# A helical minibinder against a Chryseobacterium DUF1573 protein

The starting design was a helical minibinder of 69 residues, modelled against a DUF1573 domain-containing protein from Chryseobacterium.

Target, possibly one domain of the protein: MKKLQITALLAVMAFSPFYAGVLPADNTSIVKTVADAIKWNSESIDVGKIPQGKPKIIRFEFTNTSSKPIIIENVAPSCGCTTADYTKDPILPGKKGFVEASYNAAAVGPFMKTVNVTTSDSKTPKTLSFKGVVAS

Starting design: PSEEEKYRMLMGIWRDFRRPRDARRFFMLFRGDSGEYREDRREMLRILRRNFSRREYRLLRRLFRRLFR

Predicted starting complex, target first:
Amino acid sequence: MKKLQITALLAVMAFSPFYAGVLPADNTSIVKTVADAIKWNSESIDVGKIPQGKPKIIRFEFTNTSSKPIIIENVAPSCGCTTADYTKDPILPGKKGFVEASYNAAAVGPFMKTVNVTTSDSKTPKTLSFKGVVAS
Amino acid sequence: PSEEEKYRMLMGIWRDFRRPRDARRFFMLFRGDSGEYREDRREMLRILRRNFSRREYRLLRRLFRRLFR
Repeated sequence: MKKLQITALLAVMAFSPFYAGVLPADNTSIVKTVADAIKWNSESIDVGKIPQGKPKIIRFEFTNTSSKPIIIENVAPSCGCTTADYTKDPILPGKKGFVEASYNAAAVGPFMKTVNVTTSDSKTPKTLSFKGVVAS
Repeated sequence: PSEEEKYRMLMGIWRDFRRPRDARRFFMLFRGDSGEYREDRREMLRILRRNFSRREYRLLRRLFRRLFR
């Protein structure tokens, strides 16, 4: 039994087209168990040794594993030494989003920083972390 | 089919809200987690009216009423 794609009718989604039927293959009504609507590729990243004064970009990616759209409502770095960018558009079911931290690497020595991420699916912020050593 | 059309409406207008906080408010109502659906729909229409031109709003209102009965 083949489902025909209703496609050309709404070709206006030029920038980020919604893929009809592209959902996780094993979504046989996963009942809300622990409310893990987001699956992060990694919640902690070690960037190793990095040069002083050259900003380092750390990218955290996640997948919306829920059945509803998600937005990132807030991203709060733990220090002024870090700025963040993130996906501004809604992340549709099965699609990916990101949070990027830009660490200025101004202070020599070991570091460990966090970024708190608030998303629409949860009242509890998610803590992401990155660490490394700045060498002069 | 109507879920896909709702998503397409949301994605099509998401970046065009004049006020970013209104876009977030519209999104939260769009998810439909409130127990007051009639008031949610009214607020969604008010947000559309204050964020889009008169011509755009008339078009969006017709689409919205078809999709969010």

Binder helices 1 and 2 lay across two stretches of the target, S67 to I71 and K88 to P93. The binder's Y7, L10, M11, W14 and F27 met a patch of prolines, isoleucines and leucine there, while its R15 and D33 formed salt bridges with target D89 and K68. All structures and effects on binding here were computed, by judging predicted interfaces, and none was measured.

## The proline-rich patch

The first mutant, F27D, replaced a helix 2 ring that rested on target P69, I70, I71, P90 and S120. It ranked far worse than the start, and no reliable pose emerged. Aspartate probably put a poorly solvated charge against a largely nonpolar surface.

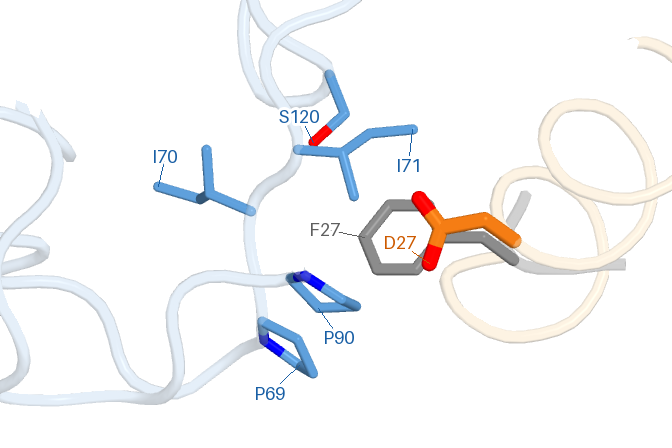
F27D overlaid on the earlier pose by target P69, I71 and P90, with the old side chain gray, the new one orange and target residues blue. Each close-up shows one of several predicted models, with close polar atoms joined by dashes; only those that persist from model to model count as bonds in the text.

M11N changed a helix 1 methionine lying against target P90 and L92. Predicted affinity was much lower, and the binder could not be placed with confidence. Asparagine is likely too short and polar to cover those residues.

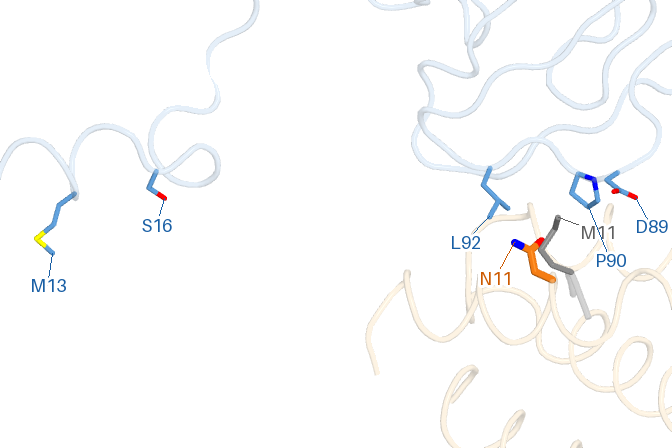
M11N beside target D89, P90 and L92.

Next came W14V+M28L. Binder W14 contacted target I71, D89 and P90 and hydrogen-bonded to the K88 backbone, while binder M28 only grazed target E73 and S120. This was a far poorer predicted binder, with an uncertain pose. Losing the tryptophan is the likelier cause, though the edits were not separated.

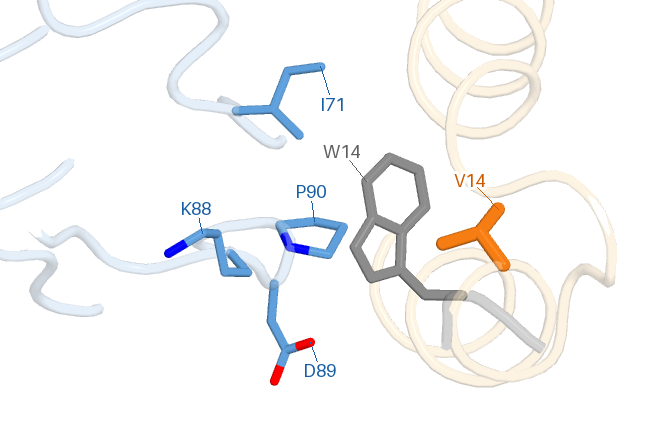
W14V overlaid on the earlier pose, with target I71, K88, D89 and P90.

A23G+R31A altered helix 2. Binder A23 had no lasting target contact, whereas R31 lay against target K68 and made hydrogen bonds to K68 and P69. The mutant ranked far below the start and lacked a dependable pose. Glycine may have weakened the helix, or alanine may have left too little side chain for packing.

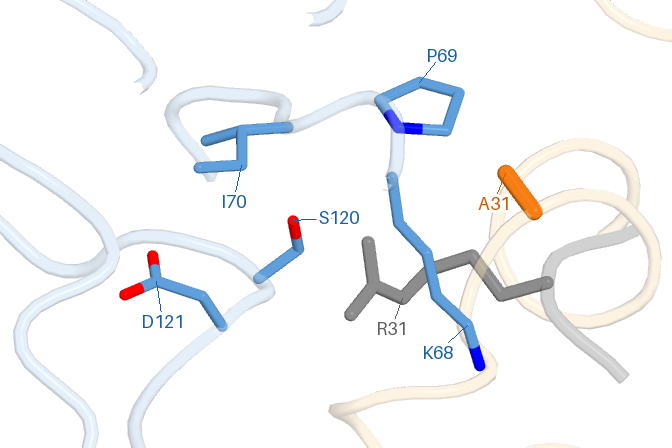
R31A overlaid on the earlier pose near target K68, P69 and I70.

## The target's N-terminal segment and the rim of the patch

G12L added a side chain at a helix 1 position that made no consistent target contact. Predicted affinity was higher, and this became the best design so far. The pose shifted, with binder L12 meeting I6, L9 and L10 of the target's N-terminal helix, and binder D16 and R55 reaching target I6 and T7. Leucine plausibly supplied a second hydrophobic contact area while also stabilizing its own helix.

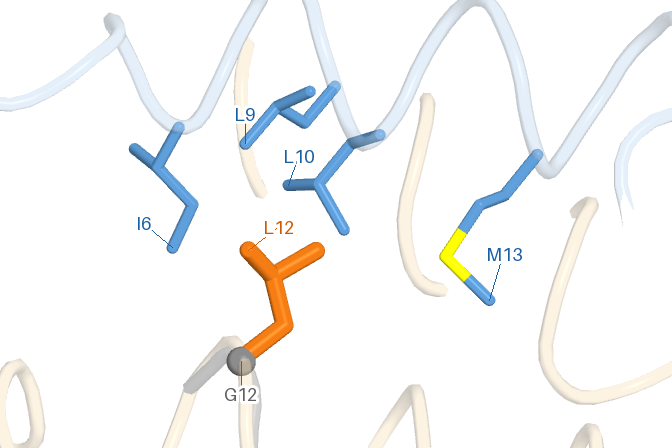
G12L with target I6, L9, L10 and M13, the old binder overlaid on the new pose.

On that background, D16Y+R31V replaced the aspartate against target I6 and the arginine against target K68 and P69. It ranked better, and both edits were kept. Binder Y16 stayed on I6, where a ring should suit better than a charge. Binder V31 packed against P69 and retained the backbone hydrogen bond to K68, although binder D33 lost its salt bridge. Arginine was thus dispensable at 31, but neither edit can claim the gain alone.

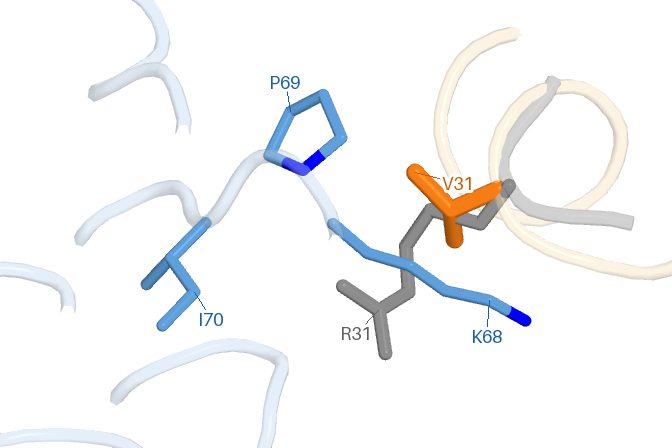
R31V next to target K68, P69 and I70.

In R8D+M28Q, the outgoing R8 touched target A20, G21 and A25 and hydrogen-bonded to the A20 backbone, while binder M28 brushed target S120. Predicted affinity was about the same, so neither edit was retained. Binder D8 met target L23 and Q28 had no stable contact, suggesting that the original contacts contributed little.

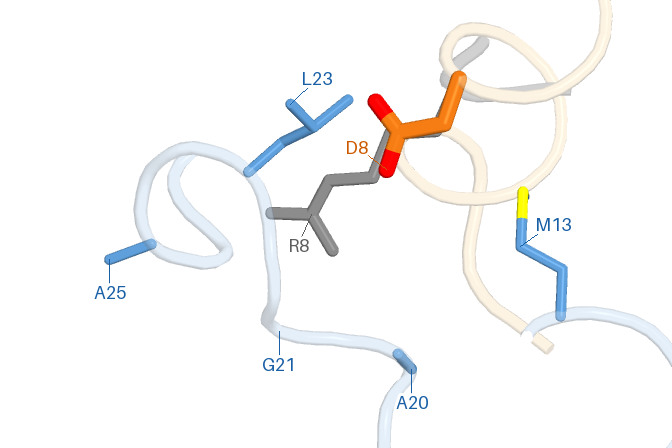
R8D among target A20, G21, L23 and A25.

## The flanks on helices 1 and 4

E5V+L60F changed binder E5, which leaned on target A20, and binder L60 in helix 4, which leaned on target L10. The result was a poorer predicted binder than the best design so far. Binder V5 just reached target M13, F60 made no persistent contact, and L12 lost target I6. The bulkier ring may have fitted badly between the helices, though the valine could also be responsible.

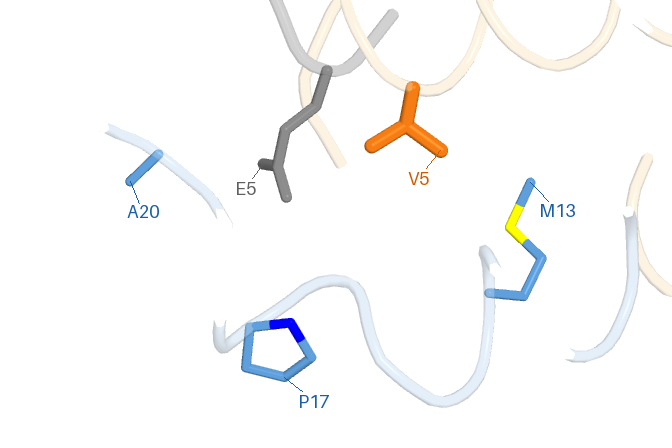
E5V near target M13, P17 and A20.

E4N+R66Q exchanged a glutamate with no regular target contact and a helix 4 arginine that touched target P17 and hydrogen-bonded to the M13 backbone. It ranked worse. Binder N4 skimmed target D26, and Q66 bonded to the target's A14 backbone instead. Binder R8 and V31 also lost hydrogen bonds, so the cost may have been spread across the interface.

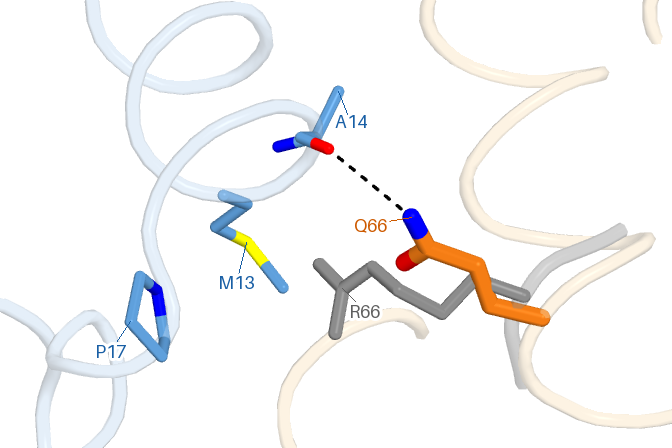
R66Q with target M13, A14 and P17.

E56F put a ring in place of a helix 4 glutamate resting on target L10. Predicted affinity fell sharply. The pose moved, binder F56 found no steady partner, and binder Y7 lost target S67 and L92. A nearby hydrophobic residue evidently did not guarantee room for a ring, and the shift seems to have disturbed the original patch.

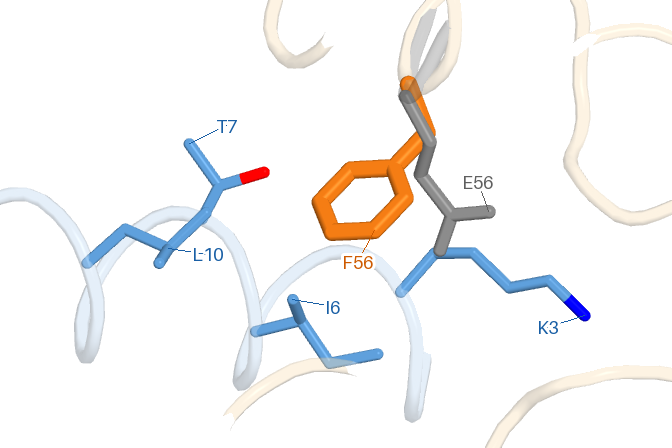
E56F with target K3, I6, T7 and L10, the old binder overlaid on the new pose.

## The aromatic positions

W14I removed the indole that covered target I71 and P90 and hydrogen-bonded to the K88 backbone. It ranked far worse, leaving the pose unresolved. This single edit suggests that hydrophobicity alone was insufficient here, since isoleucine, like valine, lacks both tryptophan's broad face and its side-chain hydrogen-bond donor.

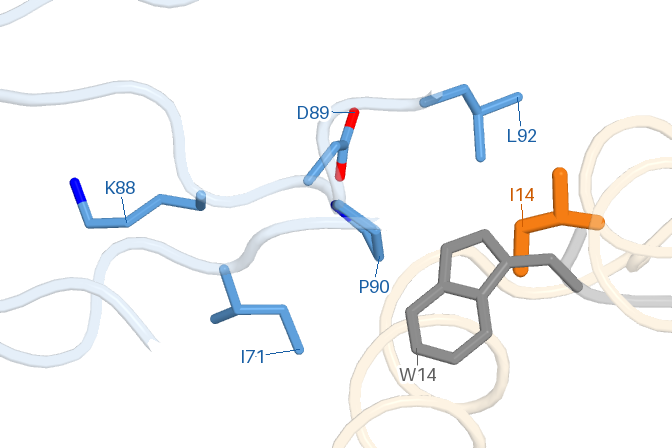
W14I beside target I71, K88, D89 and P90.

Y16W enlarged the binder ring that sat on target I6. The ranking was essentially unchanged, and tyrosine stayed. Tryptophan reached target M1, K2 and K3 as well as I6, but extra contact with a probably mobile chain end may be worth little.

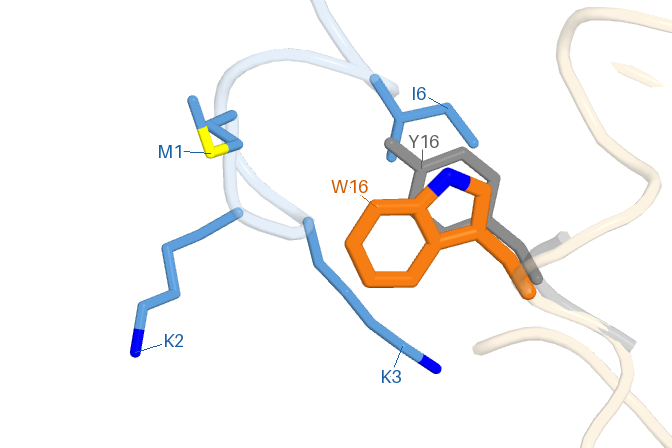
Y16W against target M1, K2, K3 and I6.

R15Q+F27L replaced the binder's salt-bridge partner for target D89 and its ring on target P69, I70, I71 and S120. Predicted affinity was far lower, and no trustworthy pose was found. Glutamine cannot form the ion pair and leucine lacks a flat face to lay on proline, so either loss could explain the drop.

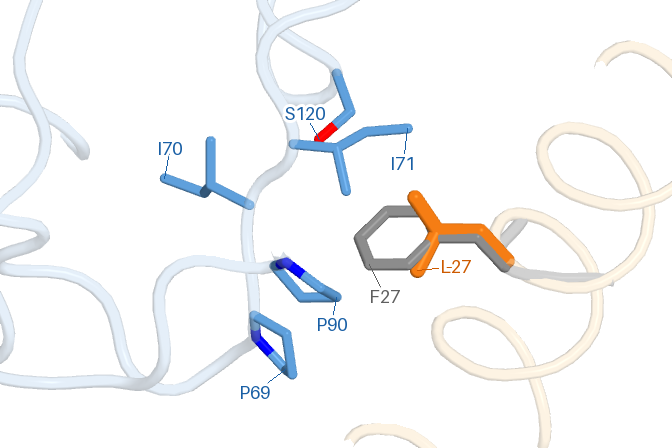
F27L overlaid on the earlier pose, with target P69, I70, I71 and S120.

Y7V+R66V shortened two binder side chains. Y7 touched target T28, P69, L92 and P93 and hydrogen-bonded to the S67 backbone, while R66 engaged target M13 and P17. The mutant was a much poorer predicted binder. Binder V7 held only target L92, and V66 lost steady contact. The tyrosine's wider reach makes it the stronger suspect, but it was never changed alone.

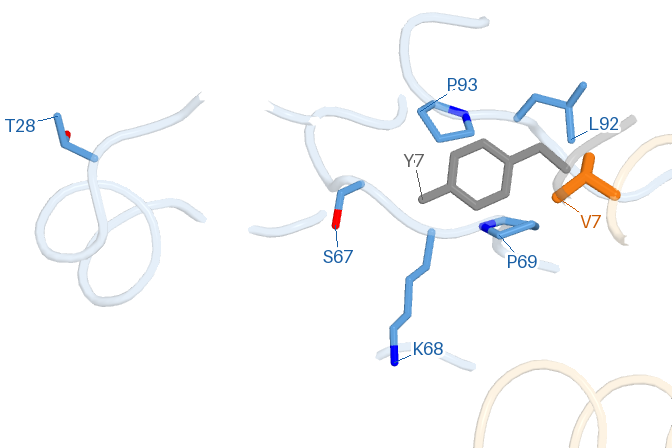
Y7V among target S67, P69, L92 and P93.

## Along the N-terminal helix and the proline-rich patch

R8Q+L63I changed the binder arginine on target A20, G21 and A25 and a helix 4 leucine on target M13 and A14. It ranked level with the best design so far and was not adopted. Binder Q8 only grazed target M13 and A20, while I63 kept the leucine's partners and added target L10. Position 8 again appeared tolerant.

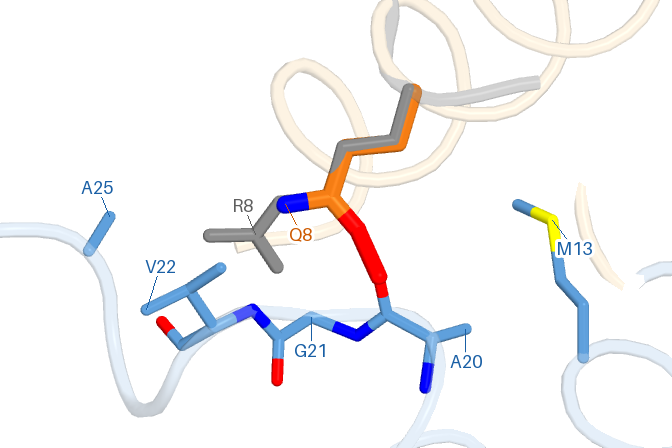
R8Q near target M13, A20, G21 and A25.

M9F+G32S involved binder M9 and the loop residue G32, in faint contact with target M13 and K68 respectively. Predicted affinity hardly moved, and the edits were dropped. Neither new side chain engaged the target consistently. The salt bridge from binder D33 to target K68 returned without evident benefit.

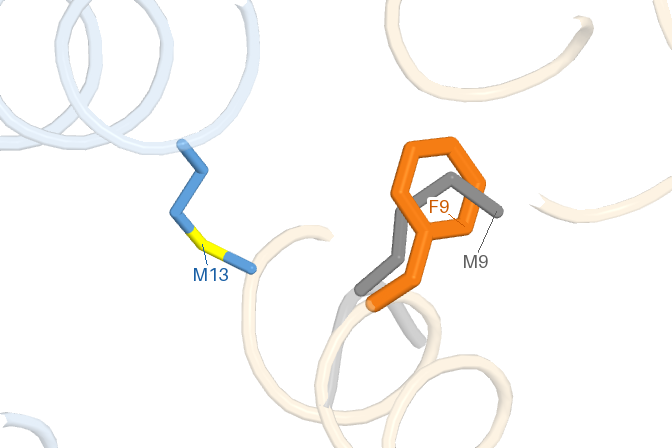
M9F beside target M13.

E36D+L59E altered a binder loop glutamate with no lasting target contact and a helix 4 leucine packed against target T7, L10, A11 and F15. This was a better predicted binder and became the best design so far. Binder D36 remained out of contact, and E59 only brushed the leucine's former partners. The contacts do not explain the gain. Glutamate might stabilize this arginine-rich helix, but neither edit was tested alone.

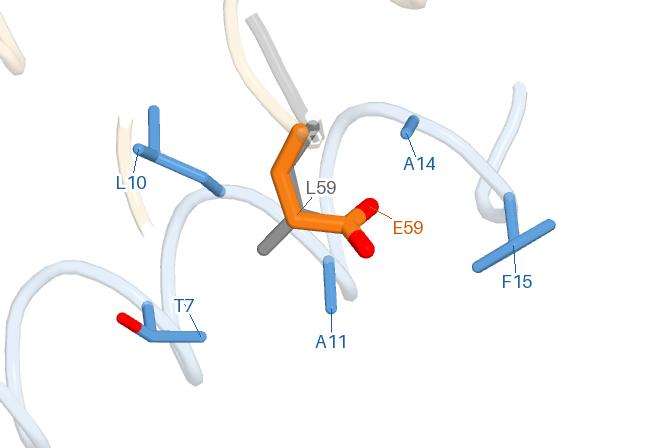
L59E with target T7, L10, A11 and F15.

M11L+F27Y made conservative changes to the binder methionine on target P90 and L92 and the ring on target P69, I70, I71 and S120. It ranked worse, so neither edit was kept. Binder L11 touched target D89 instead of P90 and L92. Binder Y27 hydrogen-bonded to target S120 and the P69 backbone but lost I70. The new bonds may not have repaid the lost nonpolar packing.

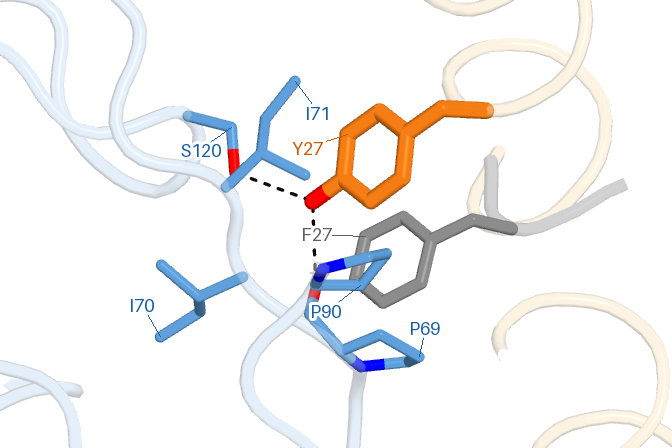
F27Y against target P69, I70, I71 and S120.

## What the target asks of a binder

The best design overall carried G12L+D16Y+R31V+E36D+L59E. It ranked far better than the start, with a confidently predicted interface.

Final design: PSEEEKYRMLMLIWRYFRRPRDARRFFMLFVGDSGDYREDRREMLRILRRNFSRREYRELRRLFRRLFR

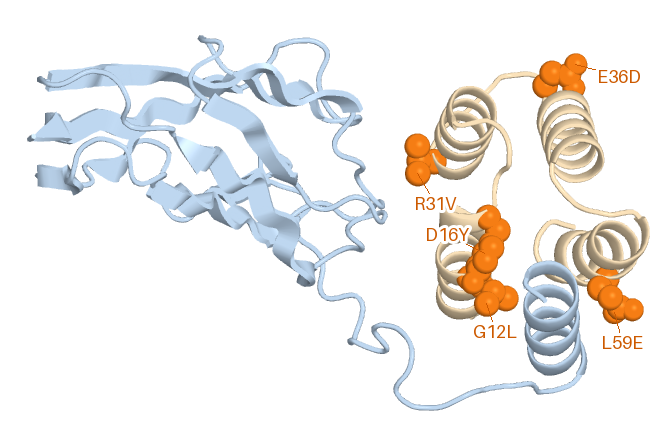
The final complex, with the target pale blue, the binder pale orange and side chains that differ from the start as orange spheres.

The predictions favor large, well-fitted side chains over the target's P69, I71, P90 and L92. Single edits support tryptophan at binder position 14, phenylalanine at 27 and methionine at 11. Paired edits suggest, less firmly, keeping binder Y7, which bonded to the target's S67 backbone, and binder R15 opposite target D89.

They also favor a second contact area on the target's N-terminal helix, with leucine at binder position 12 and probably an aromatic residue at 16. Valine served at binder position 31, and the pair D36 and E59 helped for unclear reasons. Binder positions 8, 9, 28, 32 and 63 tolerated the changes seen in the neutral mutants.

The models argue against short polar residues at binder positions 11 and 27, branched aliphatic ones at 14, and phenylalanine at 56 and possibly 60. Additional contacts or hydrogen bonds did not by themselves raise predicted affinity.